The binder, a nanobody, covered a largely helical surface of a four helix bundle protein from Bacteroidota, where aromatic and aliphatic side chains lay beside lysines and glutamates. All structures and effects on binding described here were computed, not measured.

Target sequence: MINFENNPLLQKTVQFSLDIIEYCELLDEKRKFVISNQLLRSATSIGANAFEAQNPHSRKDFINKIKIAAKEVEETKYWLFLCKHATSYPFNDKLELQITEIGKIIYKILSTSLSKDNPNNI

Starting nanobody: EVQLVESGGGLVQPGGSLTLSCAASGSTFSFLSFAWYRQAPGKKRELVAGIFYGGKPLYMDSVKGRFTISRDNAKNSVYLQMNSLRAEDTAVYYCAAPLAGPEFLFYWGQGTLVTVSS

Backbone model:
């Protein structure tokens, strides 16, 4: 069972996903469907992989789920970057703060996990 | 220190071609995505094209079919092949990339001027 109440990463990724859904609804109202769809997928996948990492098959599986979440953080940062600097796009600065907070947690977990063991060393 | 350095700008006639390059330098290159922006005199900076690792390139409608963005991860470089250039493409072109990692930080190049004129 996942202990959501004591897991800041899960709490922050759920809240971020909800705020992204609302933002993507705004992008859809502005007919920005391509970026809206890409942003929604990448942003919500951060949380999905974080949740899967709570019950890993192995340490290698845990590290892999966190690596995937980190890649989704980078893709999400990219879509938000494009929205921020595109002339006709509304932008929500809260989302920038949220992805930064989530990224700090994920990269700290990844750094700690990799420094203890190289997944390829046996 | 991470730096983005554009090159390849110049004067070209309408219908001509140019290739812009953007080289990322520094000991810790980890850019997963790049974008090209441009800023014409008196106008806001606008997105031209973008590329994310493992994803399809993205092009704004004004350049789709004429411009091609590509990357060479071994050289830490991104390119913009510009064909069928028009006067409206005259601008300073900027390479930009979000830094991989926890921060929402972007690096911008100094820009390279492309002039399309008879």

Residues were numbered sequentially along each chain, without an antibody numbering scheme. At the start, CDR1 and CDR2 met target Y78, CDR3 reached target residues including E74, K77, F81 and Y107, and the framework rested against target F81, L82 and H85. Each trial added a mutation to the best design so far, called the reference, and was compared with it.

In trial 1, F52→N appeared in the prediction to impair binding severely. In CDR2, the phenylalanine had lain against target E75 and Y78, whereas the asparagine variant could not be placed reliably on the target. A small polar amide probably could not replace the broad packing surface of the ring.

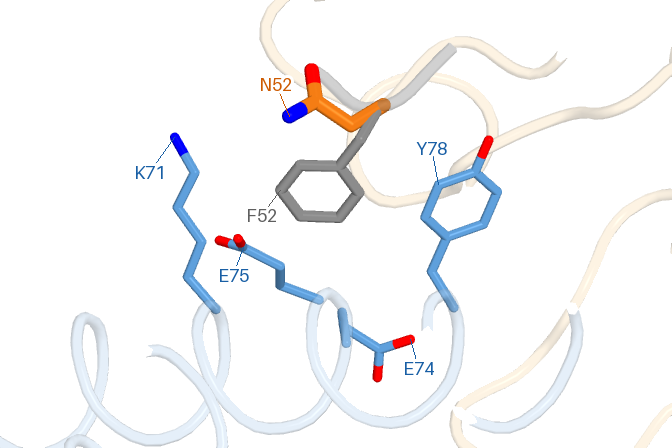
F52→N laid onto the reference pose, with the old side chain in gray, the new one in orange and target K71, E74, E75 and Y78 in blue. The close-ups each come from a single predicted structure, whose polar contacts are dashed; only those that persist from model to model count as bonds in the text.

In trial 2, grafting A35→Y onto the reference was predicted to loosen its grip greatly. This CDR1 alanine had only grazed target F81 and L82. The tyrosine variant gave no dependable model of the complex, suggesting that such light contact did not mean there was room for a ring.

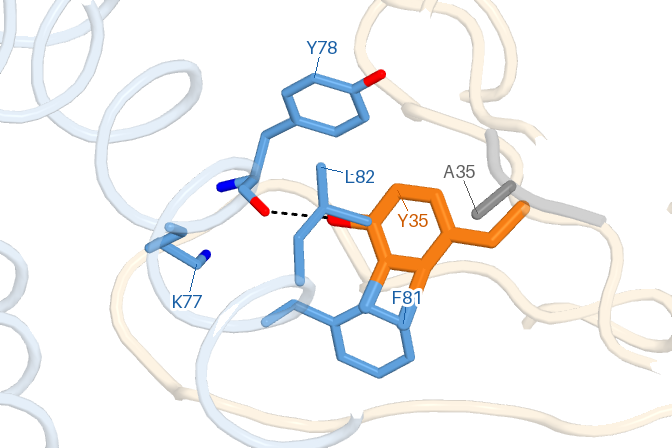
A35→Y with target K77, Y78, F81 and L82.

With S33→W, in trial 3, the binder was expected to bind less tightly. The CDR1 serine had sat against target Y78, and an indole may have been too bulky for that spot. The variant's position was too uncertain to assign new contacts.

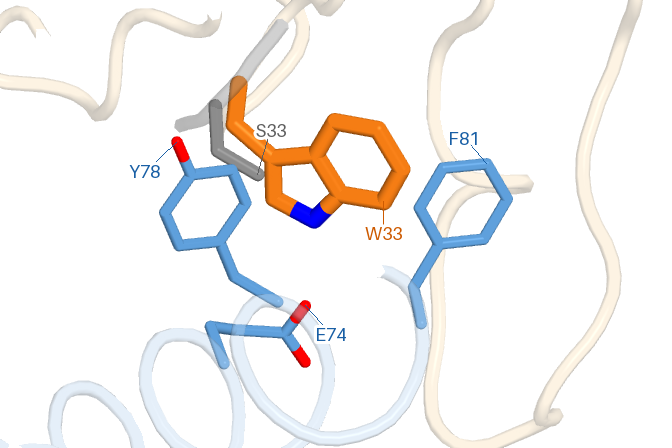
S33→W beside target E74, Y78 and F81.

Carrying F106→L, the modelled complex of trial 4 appeared far less stable than the reference. The CDR3 phenylalanine had packed against target F81, and no clear binding geometry emerged with leucine. Hydrophobic character alone was apparently not enough at this position.

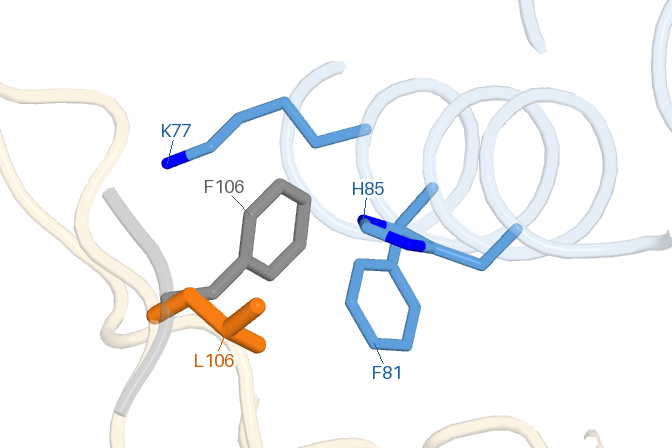
F106→L with target K77, F81 and H85.

In trial 5, A96→Y was predicted to impair binding severely. The alanine, at the base of CDR3, had made only marginal contact with target F81. Tyrosine left the binder without a well-defined placement, possibly because its ring crowded the space next to that target side chain.

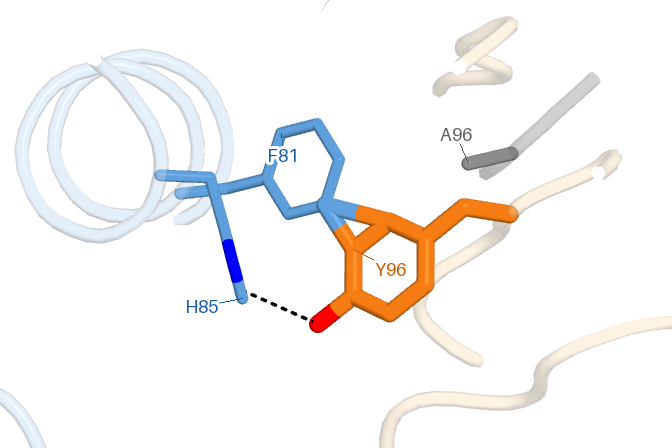
A96→Y near target F81 and H85.

In trial 6, introducing L99→Y into the reference loosened its computed grip. This CDR3 leucine had hydrogen-bonded to target K77 through its backbone, and the variant yielded no trustworthy complex. Since tyrosine offers the same backbone groups, the contacts did not explain the loss.

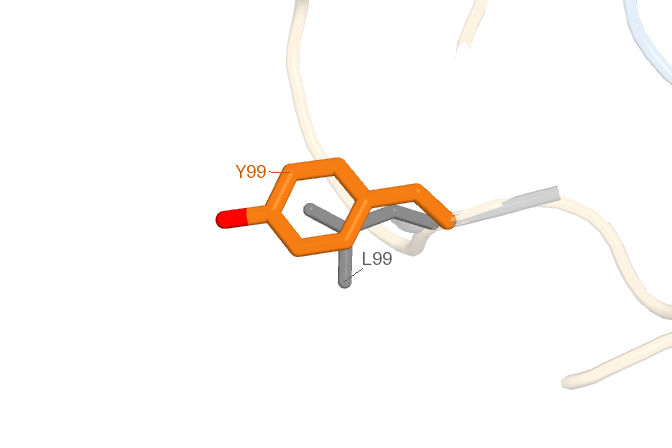
L99→Y, with no target residue close enough to be drawn.

With F52→G, in trial 7, the binder was expected to bind much less tightly. Glycine removed the CDR2 side chain that had covered target E75 and Y78, and the binding mode became uncertain. Together with the asparagine result, this pointed to a need for a large nonpolar or aromatic group here.

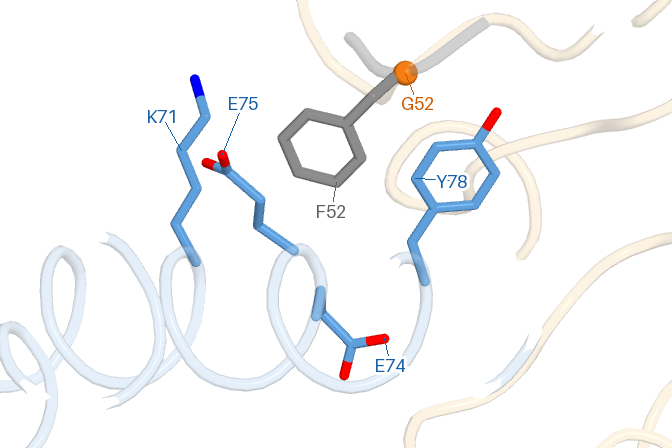
F52→G laid onto the reference pose, with target K71, E74, E75 and Y78.

Carrying G50→F, the complex of trial 8 was predicted to be far less stable than the reference. The CDR2 glycine had just brushed target Y78, and the variant found no convincing fit. An added ring might have obstructed that tyrosine, which had hydrogen-bonded to the backbone of the adjacent binder residue, I51.

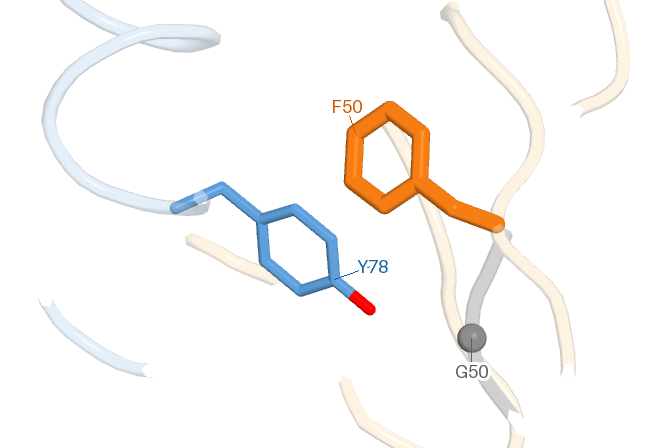
G50→F beside target Y78.

In trial 9, F104→K appeared to impair predicted binding. The CDR3 phenylalanine had nestled among target K77, L80, F81 and E96, but the contacts of the lysine could not be established. Losing the ring and bringing a positive charge near target K77 plausibly outweighed any attraction to target E96. The starting design remained the reference.

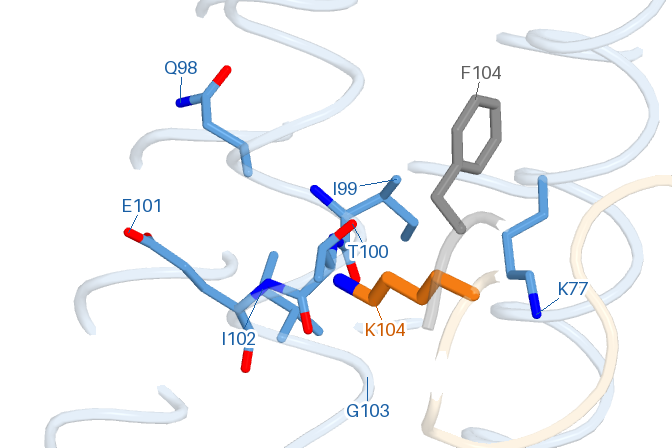
F104→K laid onto the reference pose, with target K77 and the target stretch from Q98 to G103.

In trial 10, grafting F34→I onto the reference was predicted to improve its grip greatly. The CDR1 phenylalanine had scarcely reached target Y78, whereas the isoleucine formed a backbone hydrogen bond to it. Elsewhere, binder L58 gained packing against target V34, and binder F106 against target K77 and Y78. Because the new bond came from the main chain, the side chain probably acted indirectly, by altering how the loops settled. This variant became the reference.

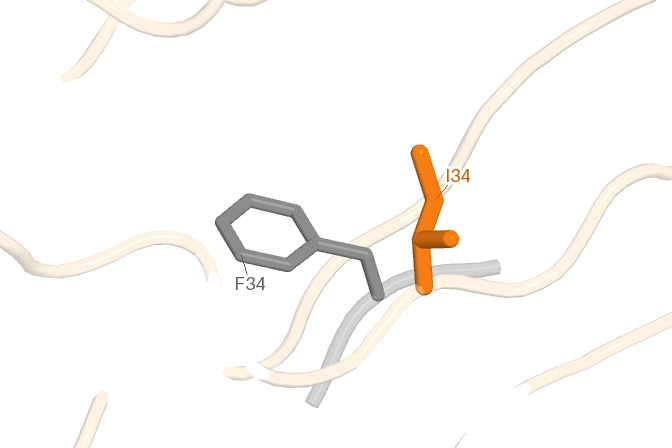
F34→I, with no target residue near enough to be shown.

With P102→I, in trial 11, the binder was expected to bind much less tightly. The CDR3 proline had rested on target G103, K104 and Y107; isoleucine kept only K104 of these and added a backbone hydrogen bond to target K77. Binder L58 gained contact with target W79, but binder L99 and F106 lost their interactions with target K77, and binder Y37 left target F81. The rigid proline ring may have held the loop in a shape suited to this surface.

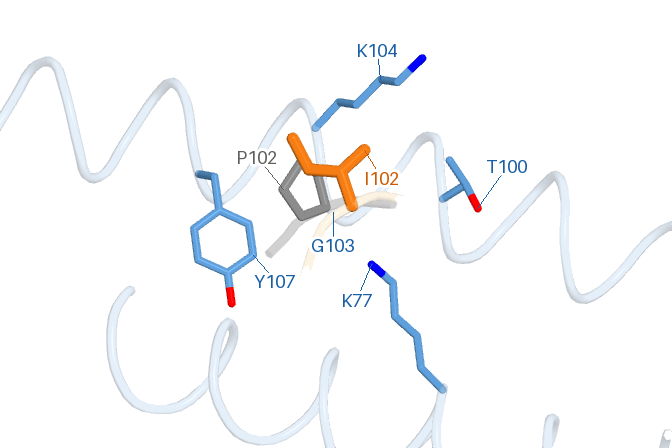
P102→I with target K77, T100, G103, K104 and Y107.

Carrying A96→M, the computed complex of trial 12 appeared far less stable than the reference. Methionine packed against target F81, as this CDR3 alanine by then did, while binder Y37 shifted from target F81 to L82. These modest changes did not fully explain so large a loss, but the results with methionine and tyrosine both suggested that the site suited a small residue.

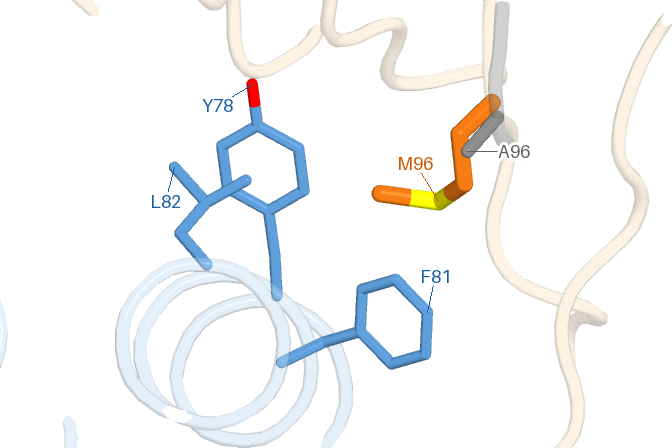
A96→M near target Y78, F81 and L82.

In trial 13, G101→K was predicted to impair binding sharply. The backbone of this CDR3 glycine had hydrogen-bonded to target E74 and K77, and the lysine variant had no reliable bound arrangement. Glycine permits close approach and unusual backbone angles, either of which may have mattered more than a possible charge pair with target E74.

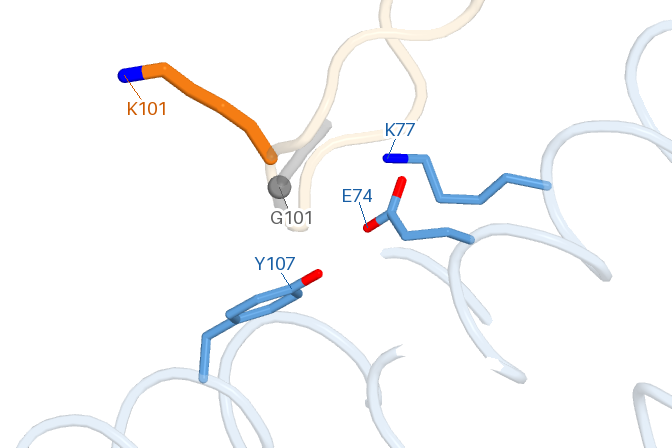
G101→K with target E74, K77 and Y107.

In trial 14, adding P98→L to the reference improved its modelled grip. The CDR3 proline had made no consistent contact, whereas leucine packed against target K77, Y78 and F81. In the binder framework, Y37 gained a hydrogen bond to the backbone of target L82 and contact with target A86, and R45 formed a backbone-to-backbone hydrogen bond with target T87. In exchange, binder Y37, L99 and P102 lost their interactions with target F81, K77 and K104, respectively. Leucine probably filled unused nonpolar space between the two target rings and the lysine stem. It was carried forward with binder I34.

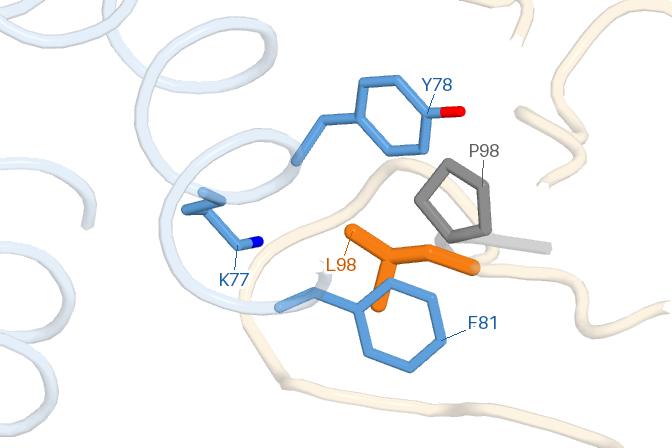
P98→L beside target K77, Y78 and F81.

With F106→E, in trial 15, the binder was expected to bind more tightly. Glutamate preserved this CDR3 position's packing against target F81 and H85 and added a salt bridge to target K84 and a hydrogen bond to H85. These polar interactions seemingly outweighed the nearby negative charge of target E96 and the loss of contacts from binder L47 to target I35 and from binder M60 to target V34. Leucine, tried in an earlier background, could have formed neither polar interaction. The glutamate joined binder I34 and L98 in the reference.

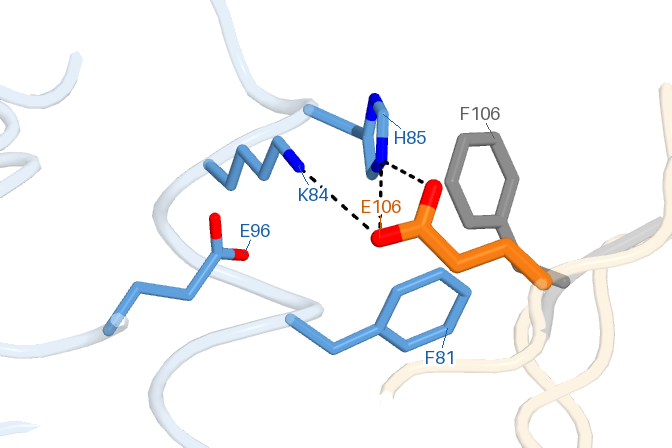
F106→E with target F81, K84, H85 and E96.

Carrying A100→R, the predicted complex of trial 16 appeared about as stable as the reference. Like the CDR3 alanine, arginine packed against target E74, and it formed no salt bridge despite the opposite charges. Binder P102 and F104 gained contacts with target K104 and F81, respectively, while binder L58 and M60 lost theirs with target V34 and I35. The changes may have cancelled out, and alanine was retained.

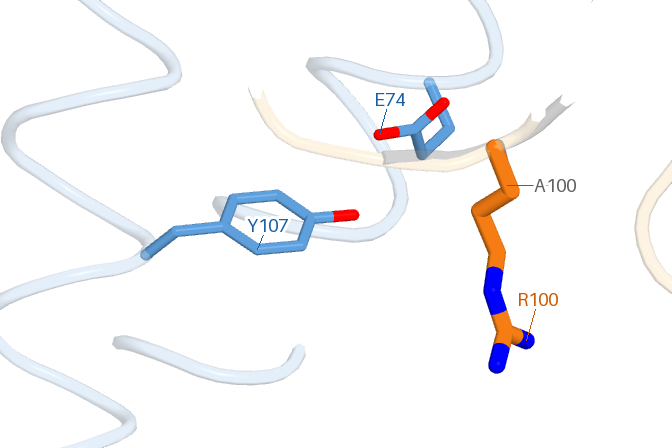
A100→R near target E74 and Y107.

In trial 17, A97→L appeared to impair computed binding severely. This CDR3 alanine had been only in glancing contact with target F81, and the leucine variant could not be positioned with confidence. The extra bulk may have disturbed the base of the loop, even though leucine had been favored one position further along.

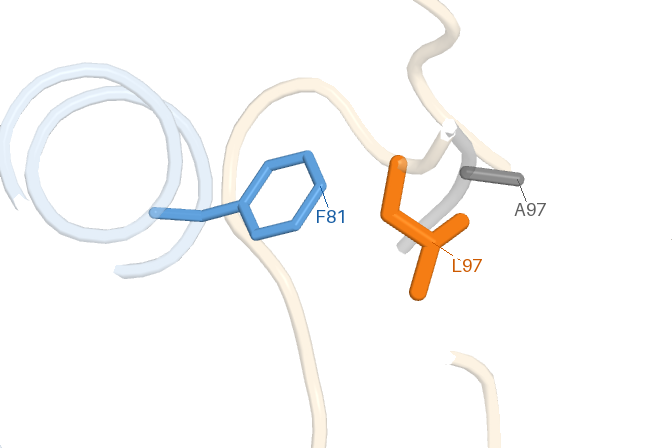
A97→L laid onto the reference pose, with target F81.

In trial 18, grafting the reversion I34→F onto the reference left its predicted grip essentially unchanged. The backbone hydrogen bond from this CDR1 position to target Y78 persisted with phenylalanine, and only the contact between binder A96 and target F81 was lost. The earlier advantage of isoleucine thus seemed to depend on context, perhaps because the intervening CDR3 mutations supported the same arrangement. The reference kept isoleucine.

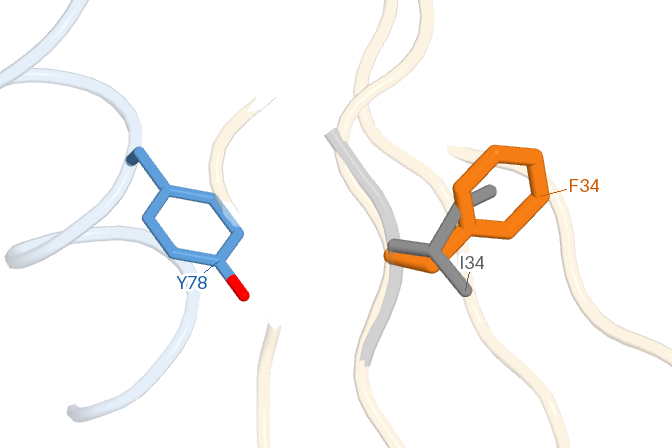
I34→F beside target Y78.

With S33→L, in trial 19, the binder was expected to bind much less tightly. The CDR1 serine had touched target Y78, and leucine reached both Y78 and F81. Binder P102 also gained contact with target K104, and binder F104 with target L80 and F81. However, binder R45 lost its hydrogen bond to the backbone of target H85, and binder F52 and Y53 both left target E74. As with tryptophan, size was a likely cause, with the larger side chain shifting the binder at the expense of framework and CDR2 contacts.

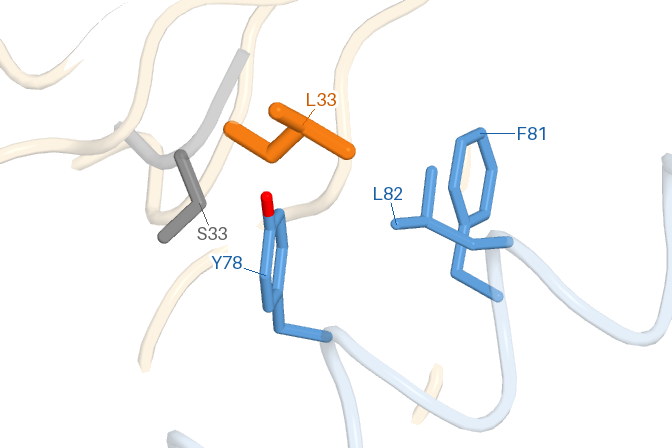
S33→L with target Y78, F81 and L82.

The best design overall was that of trial 15, which combined F34→I, P98→L and F106→E. It was predicted to bind far better than the starting nanobody, and its interface was modelled with confidence.

Final nanobody: EVQLVESGGGLVQPGGSLTLSCAASGSTFSFLSIAWYRQAPGKKRELVAGIFYGGKPLYMDSVKGRFTISRDNAKNSVYLQMNSLRAEDTAVYYCAALLAGPEFLEYWGQGTLVTVSS

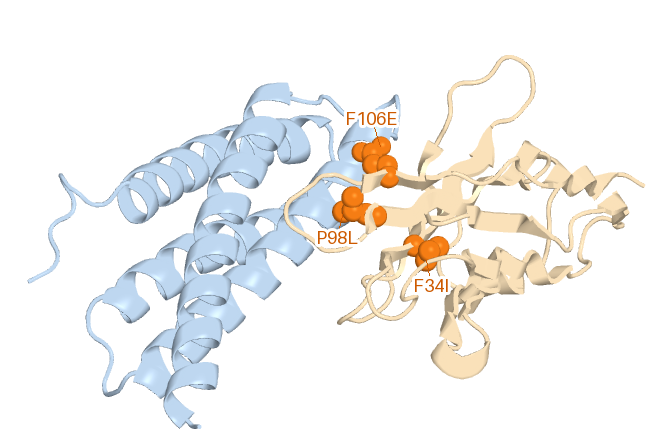
The whole final complex, with the target in pale blue, the binder in pale orange and the side chains that differ from the start as orange spheres.

Taken together, the predictions favored a binder that enclosed target Y78 and F81 with closely fitted side chains and met the surrounding residues with polar groups. On the binder, this meant an aromatic ring at 52 against target E74, E75 and Y78, another at 104 against target K77, E96 and I99, and leucine at 98 against target K77, Y78 and F81. Glutamate at binder position 106 complemented target K84 and H85. The backbone of binder residues 34 and 51 bonded to target Y78, and that of 101 and 103 to target K77, while framework Y37 and R45 engaged the target between L82 and T87. Isoleucine at binder position 34 helped greatly in the starting background, although phenylalanine served about equally in the final one.

The predictions also favored keeping binder positions 33, 35, 50, 96 and 97 small, and preserving L99, G101 and P102 in CDR3; arginine at 100 brought no clear gain. They argued against adding bulk at those small positions, removing the rings at 52 or 104 and, at least in the starting background, placing leucine at 106.